The starting design was a 112-residue nanobody, modelled against a largely helical patch of a PedN-like acyl carrier protein from Profftella.

Target sequence: MTKNNIFNVIKKNILDTLPKISPHIISYEKKLVDLGANSVDRIEIIIMSMKDLNIKIPLLNFSKVSTIEDLINVFFAKLN

Starting nanobody: EVQLVESGGGLVQAGGSLRLSCVASGIIIRDHGMAWYRQPPGNERDWVATIIGDDILYADSVKGRFTVSRDNAKNTLYLQMNSLEPEDTATYYCWDYFERIWGQGTLVTVSS

A model of the two together, with the target as the first chain:
């Protein structure tokens, strides 16, 4: 599983959770809070991405996640 | 077919306790992300708590008063509600993140 594949999974779940967001503004360096995601939205994006990647990661591992790249790196470490 | 059925609601005095149940069929709740939501009369549904794996998260308004647990043998999710306040009055729903389904809800009324 590549980082770009993981990014595409996260991007789909961001768009599903926040359907008014333009796909163009979703990038590695973007923060979920800057896309308008509240804490409940963040939980949903994480849970649905774990489902789509078919992995289970303790939620504590996401406590320091700020950017989409941070989120990718947590998933990437588990998958590789 | 996946189905969630909530029960245990009722009328309770402020300071009292109730335990809500959500019985699931068609899924194994241990393998799913599950949540409790509530809808106060005339308002939107508010998030209460989430359970996935061994992780449980609570809304600030219920921390220390509400506890989520599972009974895997009964495929049942619980919400133990203590120190109830009139502001906790709502219809309570369980939610399965993976199937994106709600139960029918159970009404909790907290009187002063």
């Amino acid at each position: 599983m590549t980082k770009n594949n993981i990014f595409n999974v996260i991007k789909k779940n961001i768009l599903d959770t926040l359907p008014k967001i333009s796909p163009h503004i979703i990038s590695y360096e973007k923060k979920l809070v800057d896309l308008g995601a509240n804490s409940v939205d963040r939980i949903e994006i994480i849970i649905m991405s774990m489902k789509d990647l078919n992995i289970k990661i303790p939620l504590l591992n996401f406590s320091k996640v700020s950017t989409i790249e941070d989120l990718i790196n947590v998933f990437f470490a588990k998958l590789n | 077919e996946v189905q969630l059925v909530e029960s245990g609601g009722g009328l309770v005095q402020a300071g009292g306790s109730l335990r809500l149940s959500c019985v699931a069929s068609g899924i194994i709740i241990r393998d799913h992300g599950m949540a409790w939501y509530r809808q106060p009369p005339g308002n939107e549904r508010d998030w209460v708590a989430t359970i996935i794996g061994d992780d449980i998260l609570y809304a600030d308004s219920v921390k220390g008063r509400f506890t989520v647990s599972r009974d895997n043998a009964k495929n049942t999710l619980y919400l133990q509600m203590n120190s109830l306040e009139p502001e906790d009055t709502a219809t309570y729903y369980c939610w399965d993140y993976f199937e994106r389904i709600w139960g029918q809800g159970t009404l909790v009324t907290v009187s002063s």

Residues are numbered sequentially along each chain, without an antibody scheme. The binder's framework Trp47 rested on target Val40 and Ile43. In CDR2, Ile52 lay against target Ile47 and Leu59, Leu57 met target Ile43 and Leu59, and Asp55 touched that same leucine and hydrogen-bonded to its backbone. In CDR3, Tyr97 covered target Glu44 and Ile47, and Phe98 covered target Ile47 and Lys51. All structures and binding outcomes here were computed rather than measured. Each variant was built on, and compared with, the best design so far, called the reference.

The first variant carried Phe98Met, replacing the CDR3 ring that lay on target Ile47 and Lys51. It scored far below the reference, and no reliable complex emerged. A flexible methionine probably could not supply the broad, flat surface of a ring.

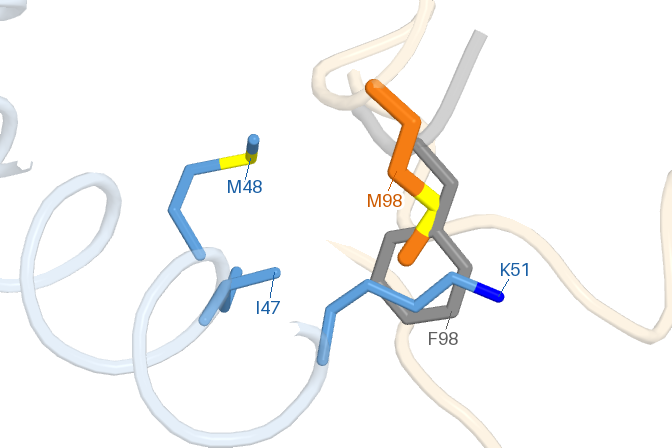
Phe98Met is shown with target Ile47, Met48 and Lys51, with the old side chain gray, the new one orange and target residues blue. Each close-up shows one of several predicted models, with close polar atoms joined by dashes; the discussion ignores those that don't recur across predictions.

Thr50Val changed a CDR2 residue that only grazed target Ile43 and Ile47. This variant was predicted to bind worse. Valine settled against target Ile43, and binder Tyr37 reached target Val40. Since valine and threonine are similar in size, the lost hydroxyl may have mattered more than the added contact.

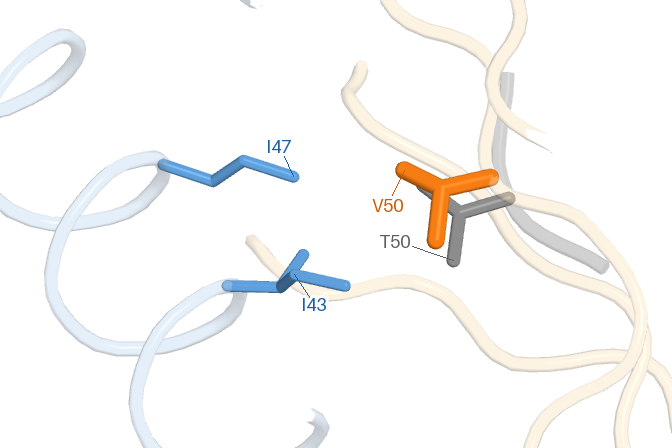
Thr50Val is shown beside target Ile43 and Ile47.

Ile52Val/Arg100Tyr shortened the CDR2 side chain on target Ile47 and Leu59 and replaced a CDR3 arginine that brushed target Asp16 and Met48. The pair underperformed badly in silico. No dependable pose was found, so the structure could not suggest which replacement was responsible.

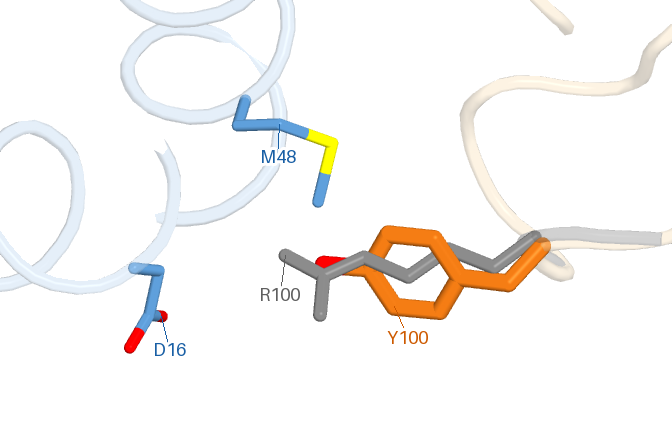
Arg100Tyr is overlaid on the reference pose, near target Asp16 and Met48.

Asp55Ser altered the CDR2 residue hydrogen-bonded to the backbone of target Leu59. It scored below the reference. Serine kept the bond and touched target Pro58 as well as Leu59, while binder Thr50 closed on target Ile43. These contacts did not explain the loss, though aspartate's charge may have been useful.

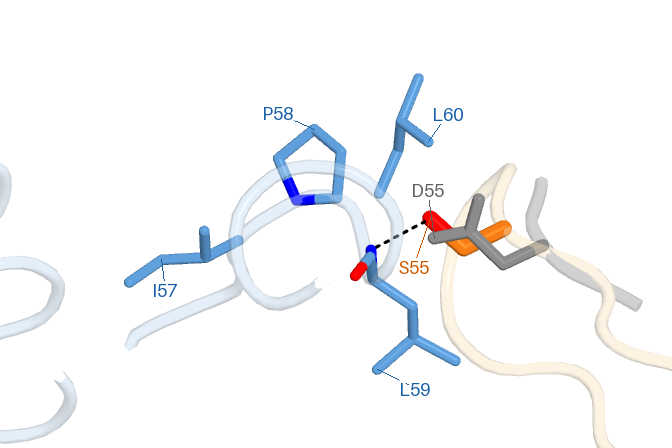
Asp55Ser appears with target Ile57, Pro58, Leu59 and Leu60.

Gly53Asp/Phe98Tyr added a carboxylate at a CDR2 position with no lasting contact, and a hydroxyl to the ring on target Ile47 and Lys51. The variant outperformed the starting design in silico and became the reference. Asp53 formed a salt bridge with target Lys56, while Tyr98 kept the ring's partners. Either the charge pairing or the more polar ring could have helped.

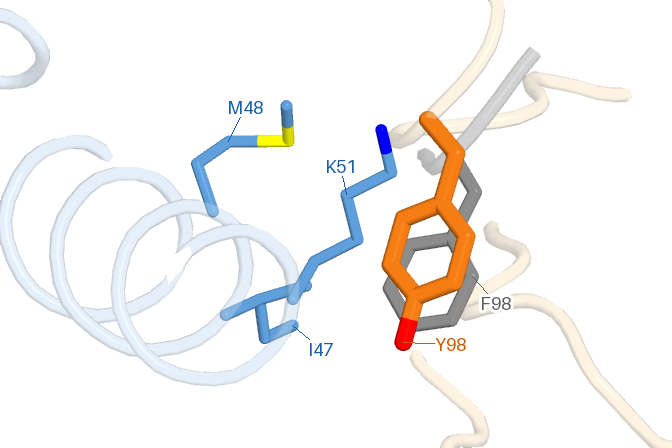
Phe98Tyr is shown with target Ile47, Met48 and Lys51.

Tyr97Trp/Tyr98Glu changed neighbouring CDR3 rings, the first on target Glu44 and Ile47, the second on target Ile47 and Lys51. Predicted binding was far worse, and the binder could not be placed with confidence. Extra bulk at 97, an acid in place of the ring at 98, or both may have spoiled the fit around target Ile47.

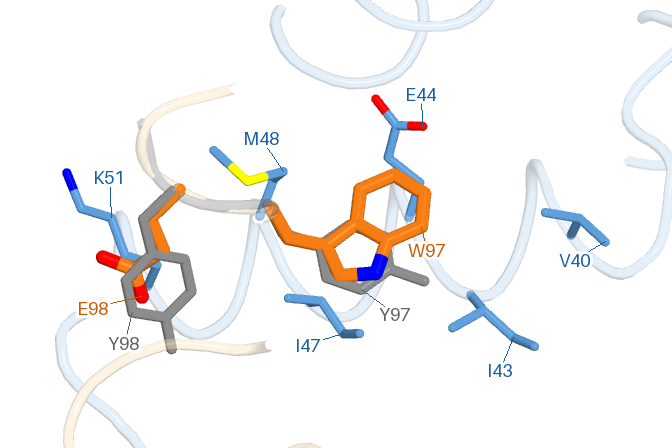
Tyr97Trp/Tyr98Glu is overlaid on the reference pose, with target Val40, Ile43, Glu44, Ile47, Met48 and Lys51.

Ile52Tyr/Arg100Lys enlarged the side chain on target Ile47 and Leu59 and replaced the arginine, which in this reference formed a salt bridge with target Glu44. The variant scored above the reference, and both replacements were carried forward. Tyr52 retained the isoleucine's partners and added target Met50, Lys100 preserved the salt bridge, and binder Asp53 loosened from target Lys56. Wider hydrophobic coverage by the ring was a plausible cause, but its effect was not separated from the lysine's.

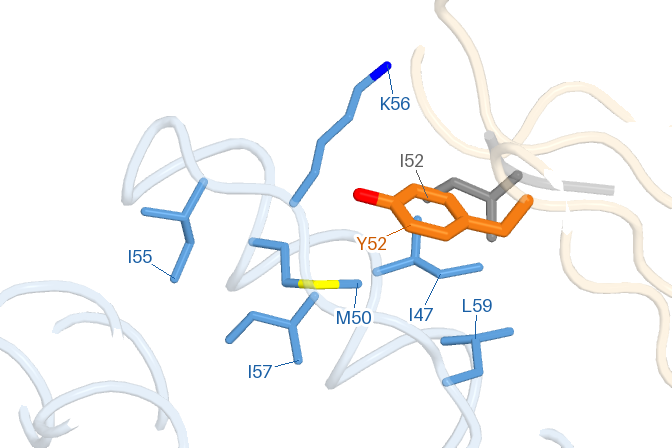
Ile52Tyr appears among target Ile47, Met50, Ile55, Lys56, Ile57 and Leu59.

In CDR2, Asp53Ala/Leu57Tyr removed the acid that now just skimmed target Lys56 and enlarged the leucine on target Ile43 and Leu59. This combination fell far below the reference in silico. Ala53 held no contact, and Tyr57 kept only target Leu59. Binder Lys100 paired with target Asp16 but also approached the like charge of target Lys12. Lost packing and repulsion could both have contributed.

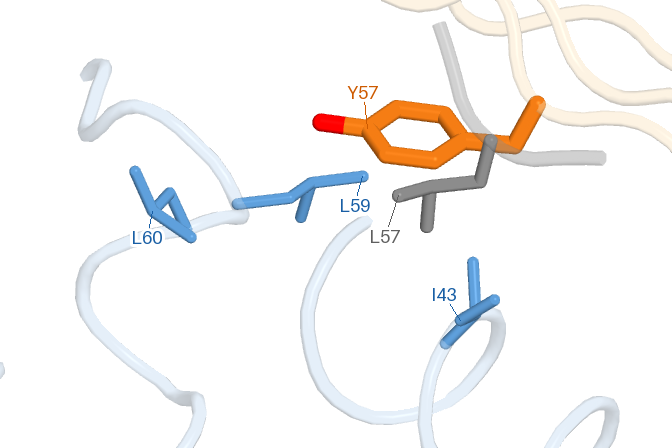
Leu57Tyr is shown with target Ile43, Leu59 and Leu60.

Thr50Ile enlarged the threonine, which in this reference rested on target Ile43. It was predicted to bind much worse. Isoleucine touched the same target residue, but binder Trp47 no longer did, suggesting that the added bulk displaced a useful neighbour.

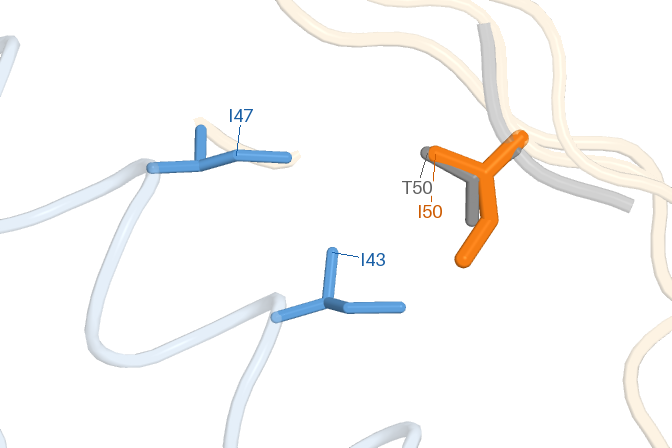
Thr50Ile is shown beside target Ile43 and Ile47.

Asp53Ser/Tyr97Phe neutralized the residue near target Lys56 and removed the hydroxyl from the ring on target Glu44 and Ile47. The result scored far below the reference. Ser53 stayed in marginal contact, while Phe97 added target Ile43 and binder Leu57 lost it. The hydroxyl may have helped position the ring, although the serine could also have been costly.

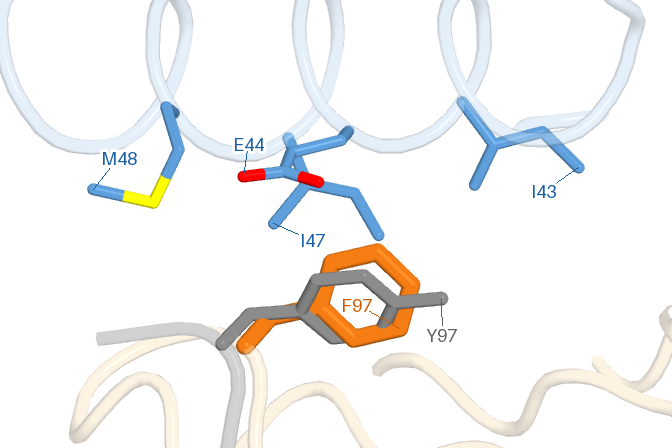
Tyr97Phe appears with target Ile43, Glu44, Ile47 and Met48.

Thr50Tyr/Asp55Ile replaced the threonine on target Ile43 and the aspartate bonded to the backbone of target Leu59. In silico it underperformed by a wide margin and yielded no trustworthy pose. An isoleucine side chain cannot hydrogen-bond, and tyrosine may have crowded position 50, so either could have been at fault.

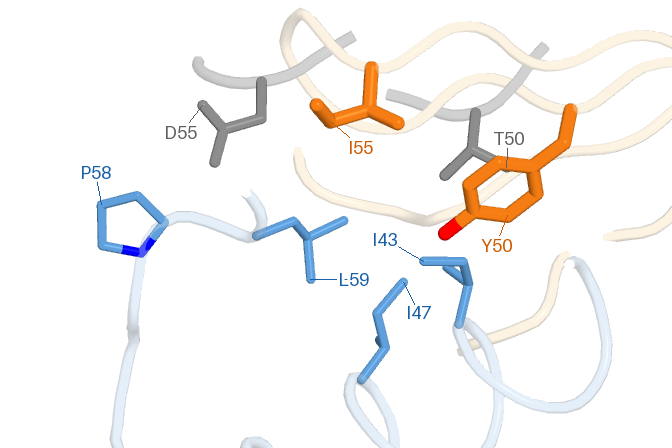
Thr50Tyr/Asp55Ile is overlaid on the reference pose, with target Ile43, Ile47, Pro58 and Leu59.

Leu57Tyr was next made alone, at the leucine spanning target Ile43 and Leu59. It scored far below the reference, so this replacement was damaging even without Asp53Ala. Tyr57 kept both partners, but binder Trp47 lost target Ile43, and Lys100 gained target Asp16 and Met48. The larger ring probably shifted how the binder sat.

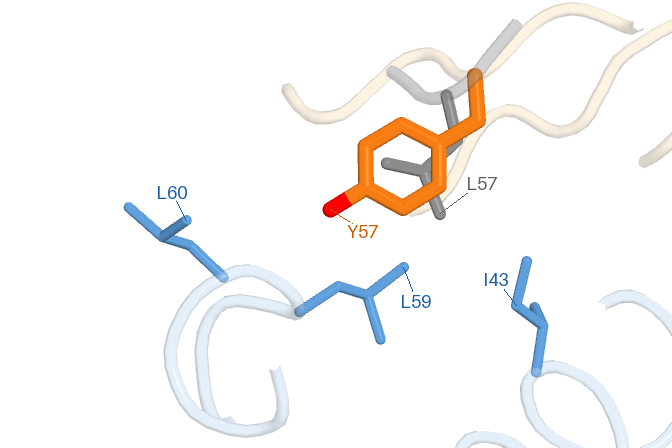
Leu57Tyr is drawn beside target Ile43, Leu59 and Leu60.

Gly33Ala added a methyl group in CDR1, where glycine had made no persistent contact. Predicted to bind better, this variant became the reference. Ala33 met target Ile47, and binder Tyr98 moved from that residue to target Met48. The methyl likely filled a small gap, and may also have stiffened the backbone.

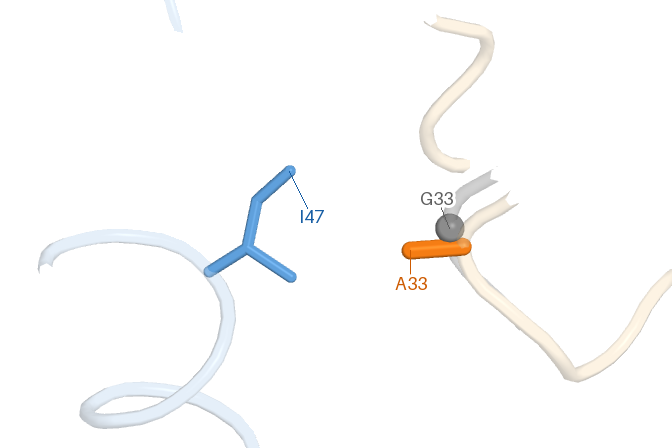
Gly33Ala is shown with target Ile47.

Ile29Val/Tyr98Phe trimmed a CDR1 residue with no regular target partner and took the hydroxyl off the ring now on target Met48 and Lys51. The pair underperformed in silico. Val29 stayed out of contact, and Phe98 lay on target Ile47 and Lys51. Binder Tyr52 traded target Ile47 and Leu59 for Lys56, a loss of hydrophobic packing that might explain the result but could not be assigned to either replacement.

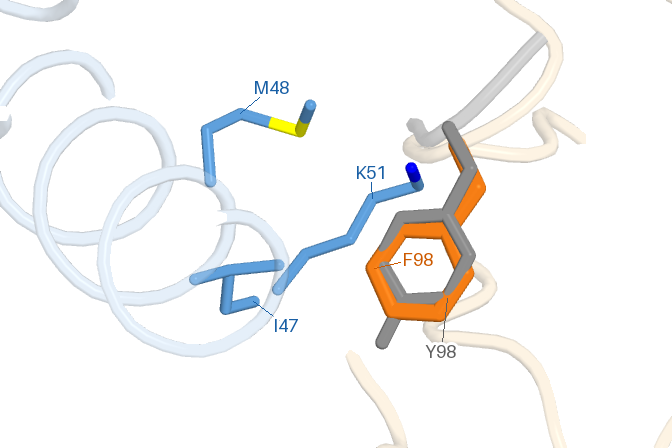
Tyr98Phe appears with target Ile47, Met48 and Lys51.

Thr50Ile was tried on the Ala33 reference, where threonine only lightly touched target Ile43 and Ile47. Predicted binding was far worse. Ile50 pressed on target Ile43, and binder Asp53 regained its salt bridge with target Lys56. Trp47 kept its contacts this time, so its displacement could not be the whole explanation. A preference for a small, polar residue would fit every replacement at 50.

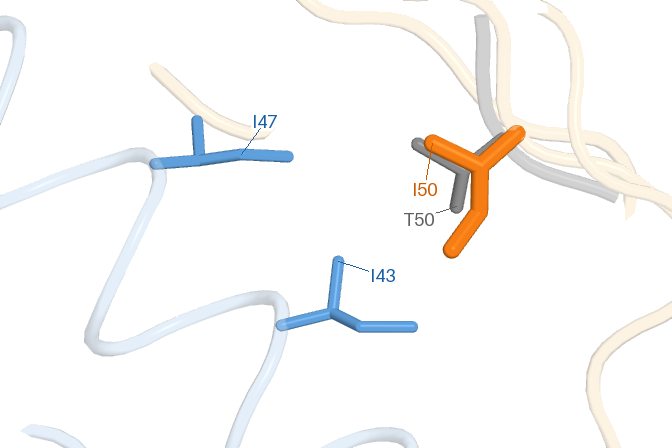
Thr50Ile is drawn with target Ile43 and Ile47.

Ala33Gly/Asp55Ala removed the methyl on target Ile47 and the carboxylate bonded to target Leu59. This variant scored far below the reference. Neither new residue held a contact, binder Trp47 lost target Ile43, and binder Leu57 lost target Leu59. Tyr98 slid from target Met48 back to Ile47, and Lys100 paired with target Asp16. Removing both supports apparently loosened the wider interface.

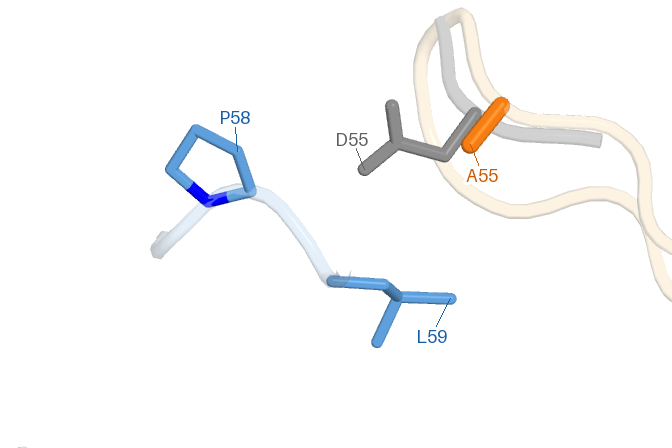
Asp55Ala is shown beside target Pro58 and Leu59.

Ala33Ile/Tyr98Trp enlarged both the alanine on target Ile47 and the ring on target Met48 and Lys51. It underperformed heavily in silico, with no convincing docked arrangement. Together, the bigger side chains probably exceeded the available room.

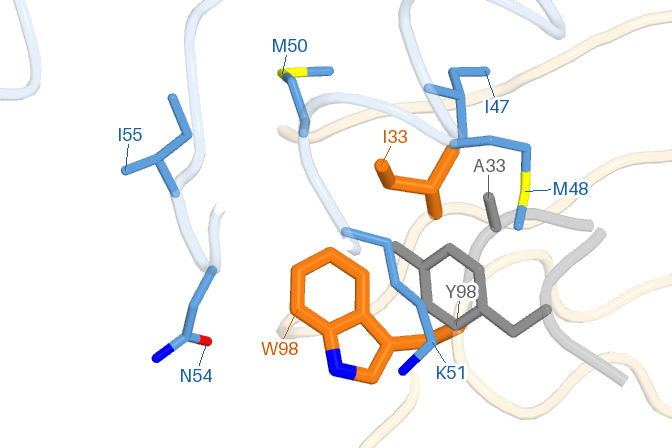
Ala33Ile/Tyr98Trp is overlaid on the reference pose, with target Ile47, Met48, Met50, Lys51, Asn54 and Ile55.

The best design overall was Gly33Ala/Ile52Tyr/Gly53Asp/Phe98Tyr/Arg100Lys. It scored far above the starting nanobody, and its interface was modelled with confidence.

Final nanobody: EVQLVESGGGLVQAGGSLRLSCVASGIIIRDHAMAWYRQPPGNERDWVATIYDDDILYADSVKGRFTVSRDNAKNTLYLQMNSLEPEDTATYYCWDYYEKIWGQGTLVTVSS

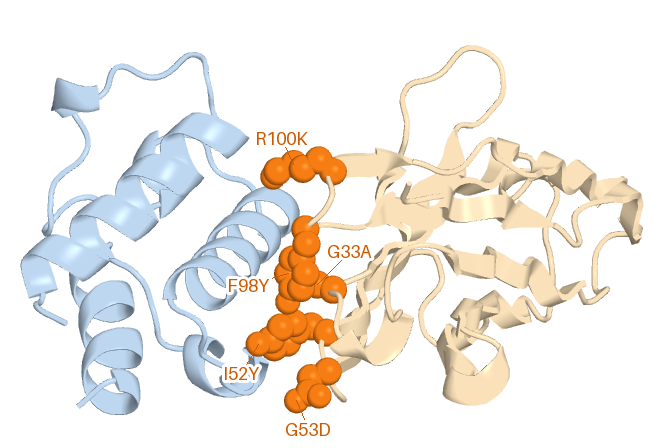
The final complex is shown with the target pale blue, the binder pale orange and side chains that differ from the start as orange spheres.

The predictions favored a binder that closely covered the target's hydrophobic patch. Trp47 lay on target Val40 and Ile43, Leu57 on target Ile43 and Leu59, and a small Ala33 on target Ile47. Tyrosines at 52, 97 and 98 extended the cover across target Ile47, Met48, Met50 and Lys51. Polar anchors completed the interface, with Asp55 bonded to the backbone of target Leu59 and a positive side chain at 100 paired with target Glu44. Of the retained replacements, only Gly33Ala was shown to help on its own, and Asp53 ended without a firm contact.

The predictions disfavored larger or more hydrophobic residues at binder position 50, tyrosine at 57, giving up aspartate at 55 and removing the ring at 98. Paired replacements that altered Tyr97 or enlarged Ala33 also fared poorly. Extra contacts often came with worse predicted binding, so an added group is best judged by its effect on the whole interface.